# A minibinder against an RNA polymerase sigma-70 region 2 domain-containing protein

The target was an RNA polymerase sigma-70 region 2 domain-containing protein from bacterium HR14, possibly just one domain of it.

Target sequence: MDIGVELLETLERLFERAKRICLKKGLNEQDAEDCAAEVRLHLLLHLQRGGLISYAYFLHVLRGCLADFWNSQLPTVPLEVADLCGGGSHSPSWN

Starting binder sequence: SEYFALFRRLAEAAESIPPGERPFWRERLSQARLDRRELRRFANSDDDADDDERDEYRALLREEEQYLAQMERGARANGVIP

The two are predicted to dock like this:
């Protein structure tokens, strides 16, 4: 992996930023840290694919991780029902 | 700020772009322009952001605009864009 010292420092700063935002949104310390770690993983994978880390990309990733957290706080839709409904809000990432 | 260290380095590097690197610089500039557009959307949206957060996004946008302008000047001077 060809990550410079500055990129590593940027990832650390964005991790702390994500955690702080999660806490402000009402997540407890552990959930905020877990969400921020998920964000950091997405950013690292993006870098490994040659992607450019930008603040807008960070915000998109963070919004997705927060959405995943909020969805985990809701009653689970039975699998067969979810398949039939098509999810509605299912990510179009394969598109 | 600490979030734009890579953009600062790219803006500085754009002052001297070897001809063989021109296609990579076109892609980098396209990515930076897209990111600016998306950050502007965040600054203007109230989806997840309060007023303080939008103000912060506007400040970040101004900083990104400065690096992008420097990048564009270098790219133009080196024949990457018109």
């Amino acid at each position: 992996m060809d990550i410079g010292v500055e990129l590593l420092e940027t990832l650390e700063r964005l991790f702390e930023r994500a955690k702080r935002i999660c806490l402000k949104k009402g997540l407890n310390e552990q959930d905020a840290e877990d969400c921020a770690a998920e964000v950091r993983l997405h950013l690292l994978l993006h870098l490994q694919r040659g992607g450019l880390i930008s603040y807008a990309y960070f915000l998109h990733v963070l919004r997705g991780c927060l959405a995943d957290f909020w969805n985990s706080q809701l009653p689970t839709v039975p699998l067969e029902v979810a398949d039939l409904c098509g999810g509605g809000s299912h990510s179009p990432s394969w598109n | 700020s600490e979030y734009f260290a890579l953009f600062r380095r790219l803006a500085e590097a754009a002052e001297s772009i070897p001809p063989g690197e021109r296609p990579f610089w076109r892609e980098r500039l396209s990515q930076a322009r897209l990111d600016r557009r998306e950050l502007r959307r965040f600054a203007n949206s109230d989806d997840d952001a309060d007023d303080d957060e939008r103000d912060e996004y506007r400040a970040l946008l101004r900083e990104e605009e400065q690096y992008l302008a420097q990048m564009e000047r270098g790219a133009r001077a080196n024949g990457v864009i018109p």

Every structure and outcome I describe came from computational predictions of the interface, and none was measured.

## Helix 3 and the loop before it

The first mutant, Y57A, came out far behind the starting design in the prediction. Tyr57, on the binder's third helix, had rested against the target's Tyr55 and Leu59. With alanine there, the binder could not be placed reliably, which suggests that this greasy patch needed a large side chain to cover it.

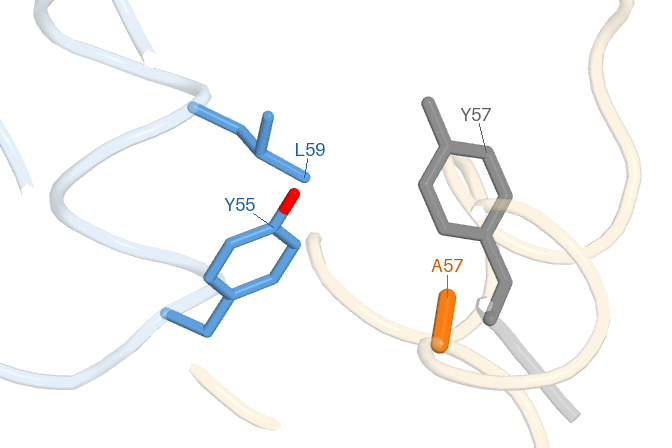
Y57A beside the target's Tyr55 and Leu59, with the old side chain in gray, the new one in orange and target residues in blue. Dashes in these pictures mark polar contacts in a single prediction; a bond that most other predictions lack is treated as absent in the text.

With L60D, a turn along the same helix, computed binding fell sharply. The binder's Leu60 had leaned on the target's Tyr55, and the aspartate version had no dependable docked structure. A plausible reason is the cost of burying a negative charge against an aromatic ring.

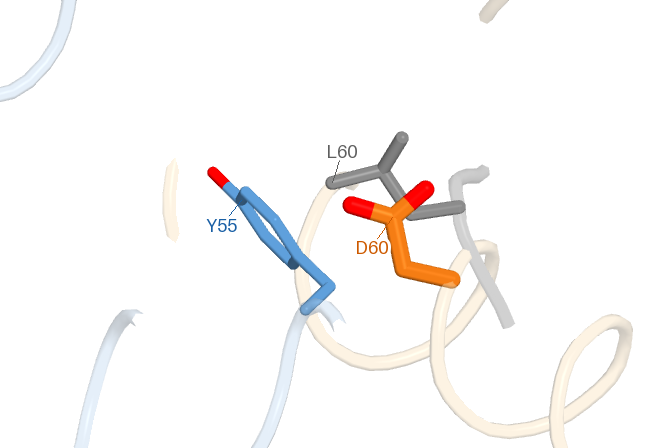
L60D next to the target's Tyr55.

D48E, in the loop before helix 3, was predicted to weaken binding greatly. The binder's Asp48 had formed a salt bridge with the target's Arg63 and, through its backbone, a hydrogen bond with Lys25. Glutamate keeps the charge and adds just one carbon, yet the placement became uncertain. The old contacts did not explain so large an effect, and the starting design stayed in place.

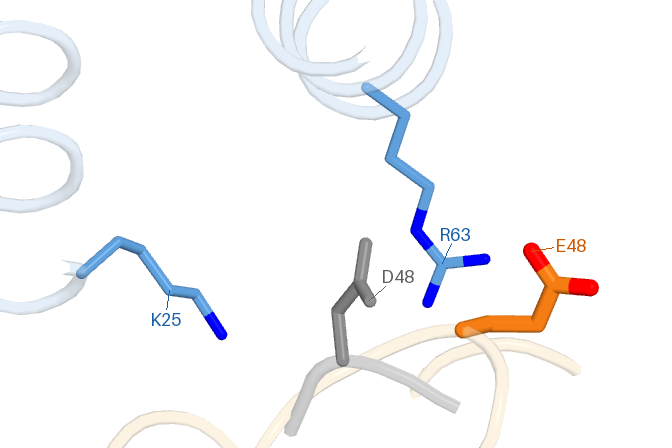
D48E laid onto the earlier design's pose, with the target's Lys25 and Arg63.

## Facing the target's central loop

A double mutant, D35Q with L60S, came out ahead in the prediction. On the binder's helix 2, Asp35 had hydrogen-bonded to the target's Ser54. The longer, neutral glutamine instead bonded to the target's His46 and the backbone of Leu52, while lying against its Tyr57. The binder's Ser60 stayed in touch with the target's Tyr55 and added hydrogen bonds to the backbone of Tyr55 and Ala56.

So position 60 could accept a small polar group, provided, it seemed, that it was uncharged. I cannot divide the credit between the swaps, but both were carried forward in what was now the best design so far.

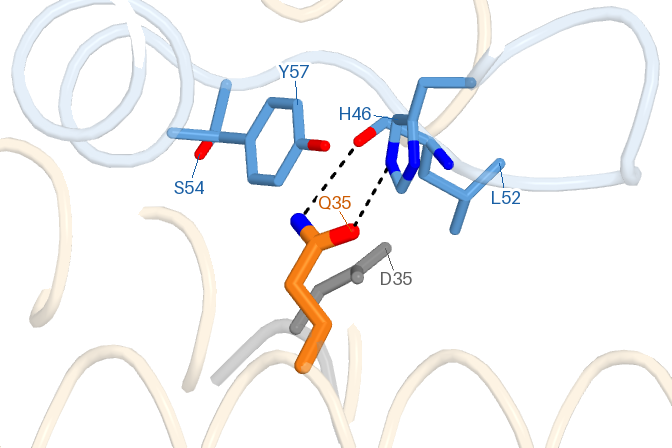
D35Q, with the old binder laid onto the new pose, among the target's His46, Leu52, Ser54 and Tyr57.

## The binder's N-terminal end

Computed binding went down with E2F. The binder's Glu2, in the opening loop, had only grazed the target's Thr10 and Arg13. Phenylalanine settled against both, while the binder's Ala5 lost touch with the target's Glu6. Perhaps an acid suited the neighborhood of an arginine better than a ring did, and the swap was dropped.

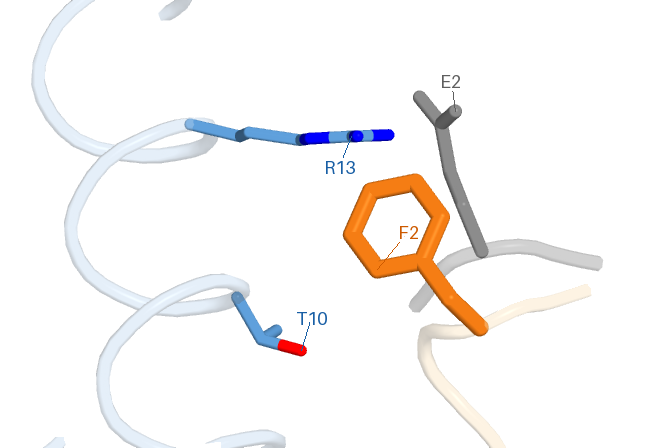
E2F by the target's Thr10 and Arg13.

L6M, on helix 1, left computed binding about where it was. The binder's Leu6 had touched the target's Ile3 and Leu52, and methionine touched Leu7 and Leu52. That looked like an even trade of hydrophobic partners, and leucine stayed.

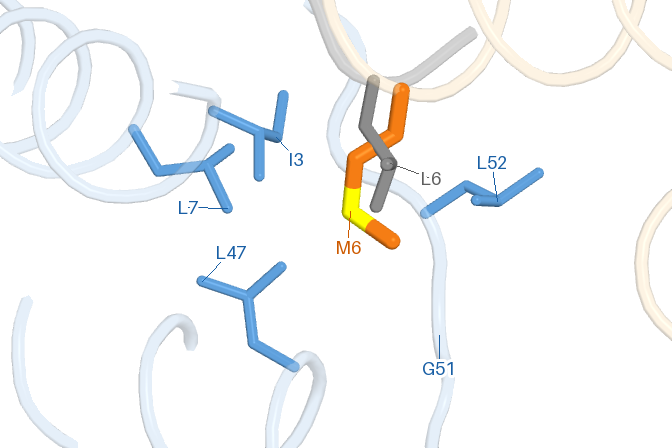
L6M among the target's Ile3, Leu7, Leu47, Gly51 and Leu52.

The pair A5Q and R8E came out level with the best design so far in the prediction, and was not kept. On the binder's helix 1, Gln5 hydrogen-bonded to the target's Thr10, where alanine had sat against Glu6. Reversing the charge at position 8 removed a salt bridge to that same Glu6. Either the effects cancelled or neither mattered much.

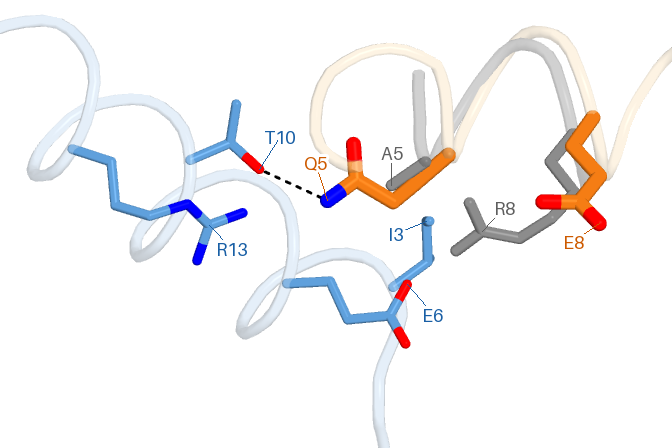
A5Q and R8E near the target's Ile3, Glu6, Thr10 and Arg13.

## The middle of helix 2

L39Y was predicted to weaken binding severely. The binder's Leu39 had nestled among the target's Ala56, Tyr57 and His60, and with tyrosine no trustworthy complex emerged. I would infer that the space fitted a leucine but had no room for a rigid ring tipped with a hydroxyl, so leucine remained.

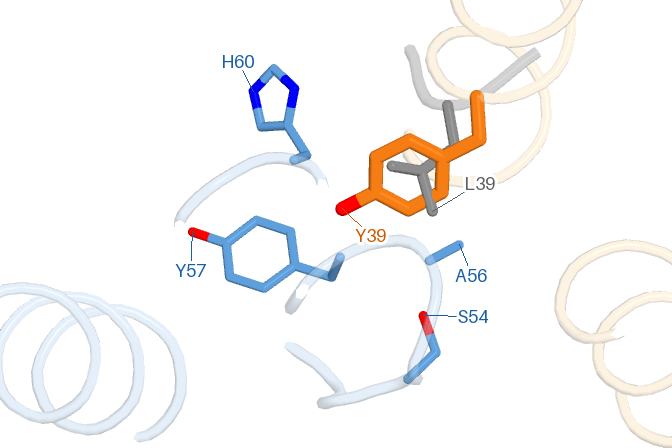
L39Y with the target's Ser54, Ala56, Tyr57 and His60.

## Around the target's Ser54 and Glu6

Together, F4Y and R9F came out behind in the prediction and were set aside. In the binder's opening loop, Tyr4 lay against the target's Ser54 just as phenylalanine had. On helix 1, Phe9 kept the arginine's contact with the target's Ile3 but could not make its salt bridge to Glu6. That lost charge pair was my main suspect, though neither swap was tested alone.

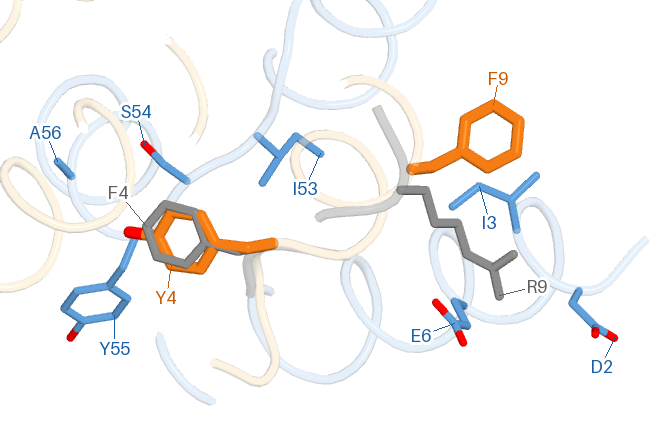
F4Y and R9F, with target residues including Ile3, Glu6, Ser54 and Tyr55.

With F4N alone, computed binding went up. The binder's Asn4 still touched the target's Ser54, and it added a hydrogen bond to the backbone of Tyr55. An amide can satisfy an exposed backbone group as a phenyl ring cannot, which may explain the gain. Helix 1 also shifted its contacts, with Leu6 leaving the target's Leu52 and Arg8 losing its salt bridge to the target's Glu6. This mutant became the best design so far.

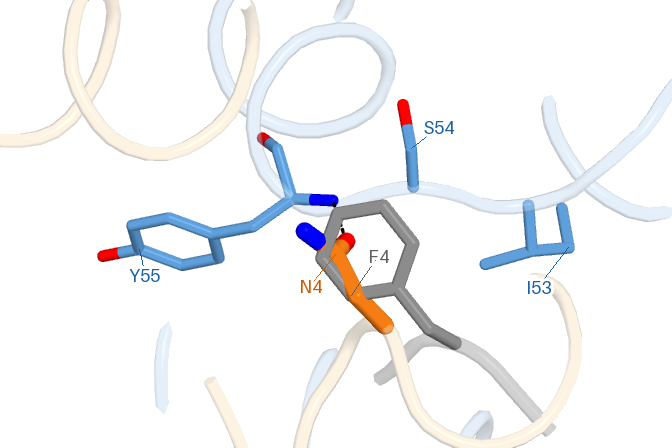
F4N alongside the target's Ile53, Ser54 and Tyr55.

Q35S, back on helix 2, fell far behind in the prediction. The binder's Gln35 had reached the target's His46, Leu52 backbone and Tyr57, whereas serine held on to nothing. Contacts gained elsewhere did not make up for it. Being polar was apparently not enough here without the length to span the gap, and glutamine stayed.

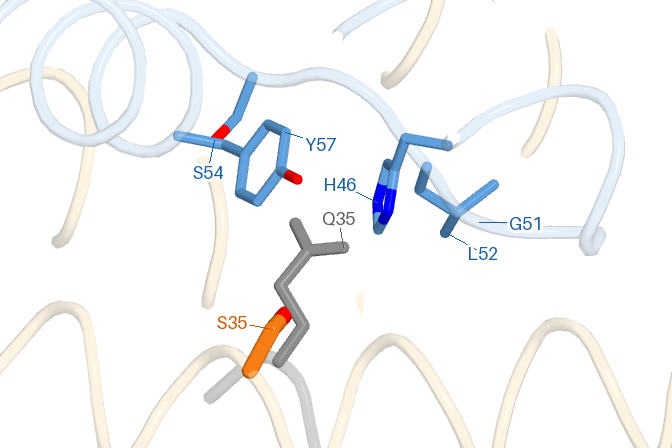
Q35S amid the target's His46, Gly51, Leu52, Ser54 and Tyr57.

The combination of R9Y and Q31M was predicted to weaken binding, and was dropped. The binder's Arg9 had bridged to the target's Glu6 and hydrogen-bonded to the backbone of Met1, while tyrosine merely rested on Met1 and Ile3. On helix 2, Met31 touched the target's Gly50 as glutamine had. The binder's Asn4 also slipped off the target's Ser54. Again a ring at position 9 accompanied a setback, and again a second swap clouded the cause.

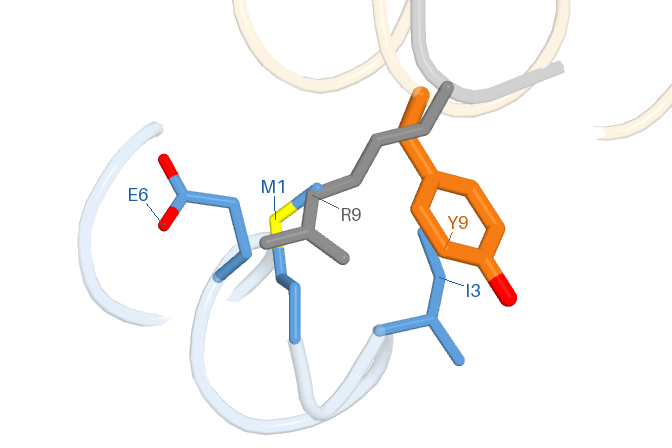
R9Y near the target's Met1, Ile3 and Glu6.

L6M, now made with Asn4 in place, was predicted to strengthen binding. The binder's Leu6 had been lying along the target's Ile3, Glu6, Leu7 and Thr10. The flexible methionine reached a different, wholly hydrophobic group, the target's Leu47, Leu52 and Ile53. The binder's Phe7 gained contact with the target's Ile53 and Ser54, and Arg8 recovered its salt bridge.

This same swap had made no real difference beside Phe4, so its value seemed to depend on how the neighboring loop seated the helix. Met6 joined the best design so far.

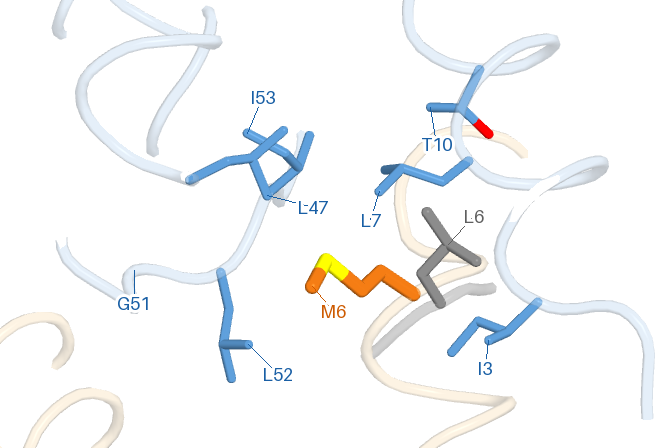
L6M with target residues including Leu7, Leu47, Leu52 and Ile53.

## Along helices 3 and 1

Computed binding hardly moved with D52E. The binder's Asp52, on helix 3, had no lasting partner, and the longer glutamate only brushed the target's Lys24. So glancing an encounter probably offered little, even between opposite charges, and the swap was not kept.

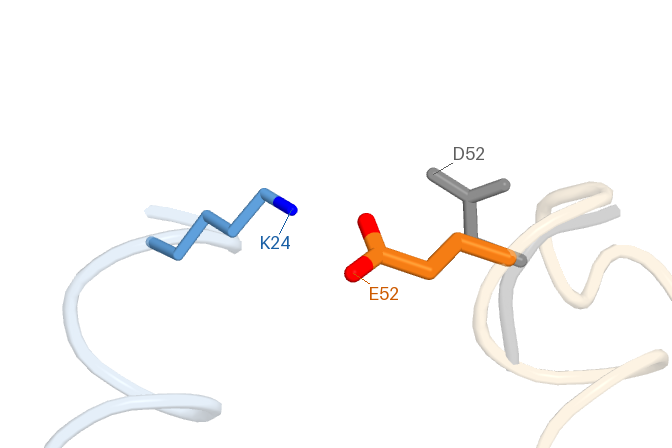
D52E and the target's Lys24.

S45G with E64S sent computed binding steeply down. The binder's Ser45, in the loop after helix 2, had skimmed the target's Arg63, and glycine lost even that. On helix 3, Glu64 had lain against the target's Ser54 and hydrogen-bonded to it, but serine fell short. The binder's Asn4 and Phe7 came away from that Ser54 too. The loss around this one target residue was the likelier cause, although glycine may also have loosened the loop. Neither swap was retained.

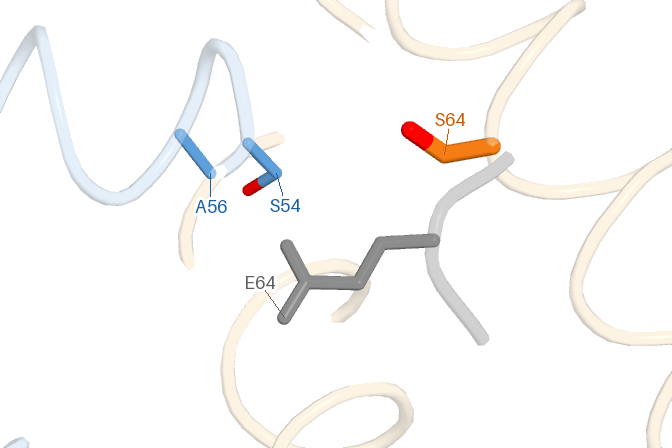
E64S by the target's Ser54 and Ala56.

A13R came out about even in the prediction. Neither alanine nor arginine at this spot on the binder's helix 1 engaged the target consistently, and contacts elsewhere came and went with no net benefit. The position appeared to lie outside the working interface, so alanine stayed.

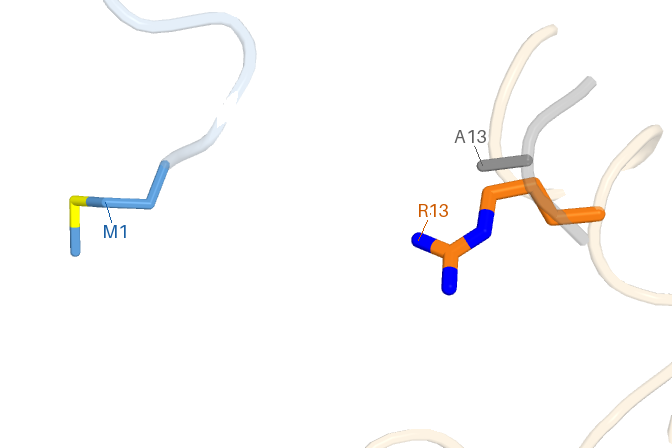
A13R shown with the target's Met1.

For R9K with L10M, also on helix 1, the prediction was essentially unchanged, and neither swap was adopted. The binder's Lys9 gave up the arginine's contacts with the target's Met1 and Ile3 but preserved the salt bridge to Glu6. Met10 met the target's Leu52 as leucine had. Set beside the aromatic mutants, this suggested that positive charge was what counted at position 9.

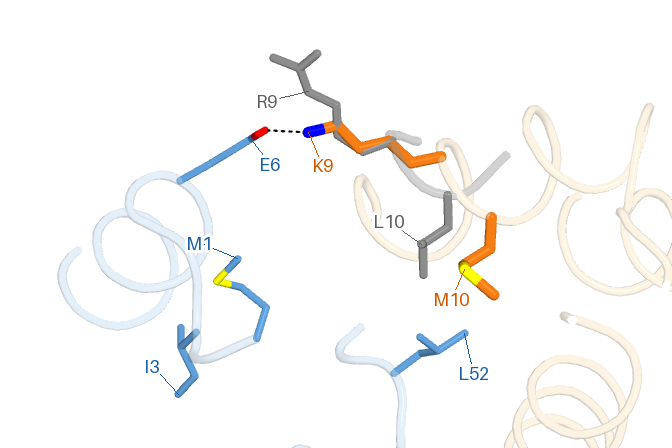
R9K and L10M with the target's Met1, Ile3, Glu6 and Leu52.

E56A and L61K, both on helix 3, together came out far behind in the prediction. The binder's Glu56 had formed a salt bridge with the target's Arg17 and a hydrogen bond with Tyr55. Alanine still touched that tyrosine but could make neither bond. Lys61, like the leucine before it, only grazed the target's Ala56. The contacts pointed toward the lost glutamate, though I cannot rule out a cost from the lysine.

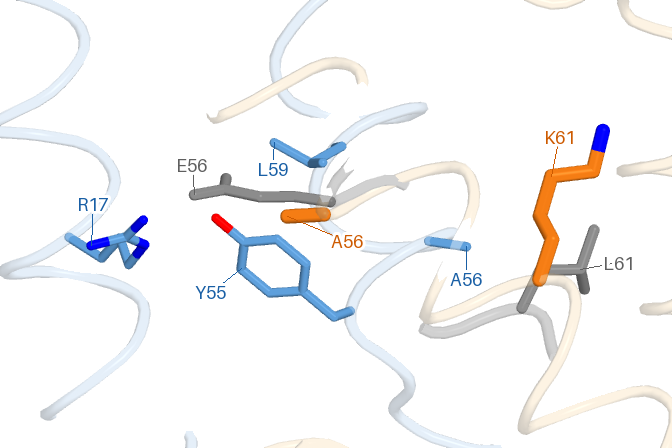
E56A and L61K near the target's Arg17, Tyr55, Ala56 and Leu59.

## The whole interface

The best design overall carried F4N, L6M, D35Q and L60S. It came out far ahead of the start in the prediction, with a confidently modelled interface.

Final binder sequence: SEYNAMFRRLAEAAESIPPGERPFWRERLSQARLQRRELRRFANSDDDADDDERDEYRASLREEEQYLAQMERGARANGVIP

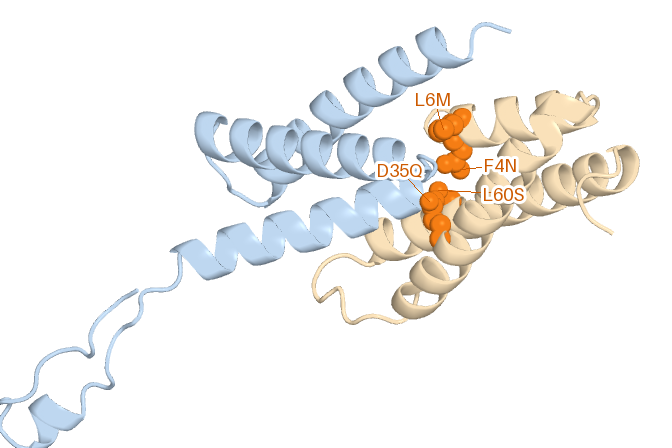
The final complex, with the target in pale blue, the binder in pale orange and the side chains that differ from the start as orange spheres.

So what did this target want? Above all, the predictions favored close engagement of its stretch from Leu52 to His60. For hydrogen bonds to the backbone there, they favored neutral polar side chains on the binder: asparagine at 4, the long-reaching glutamine at 35 and serine at 60, the last introduced only together with Gln35.

Around those bonds, they favored well-fitted hydrophobic groups. The binder's Tyr57 covered the target's Ala56 and Leu59, and Leu39 fitted against the target's Ala56, Tyr57 and His60. With Asn4 present, Met6 reached the target's Leu47, Leu52 and Ile53. On the weaker evidence of paired swaps, the predictions also favored arginine or lysine at 9 for the target's Glu6, glutamate at 56 for its Arg17 and Tyr55, and glutamate at 64 for its Ser54.

They argued against shrinking the binder's Gln35 or Tyr57, against a negative charge at 60, and against aromatic rings at 2, 39 and probably 9. Even lengthening Asp48 was predicted to be very costly in the starting design, so I would leave that aspartate alone.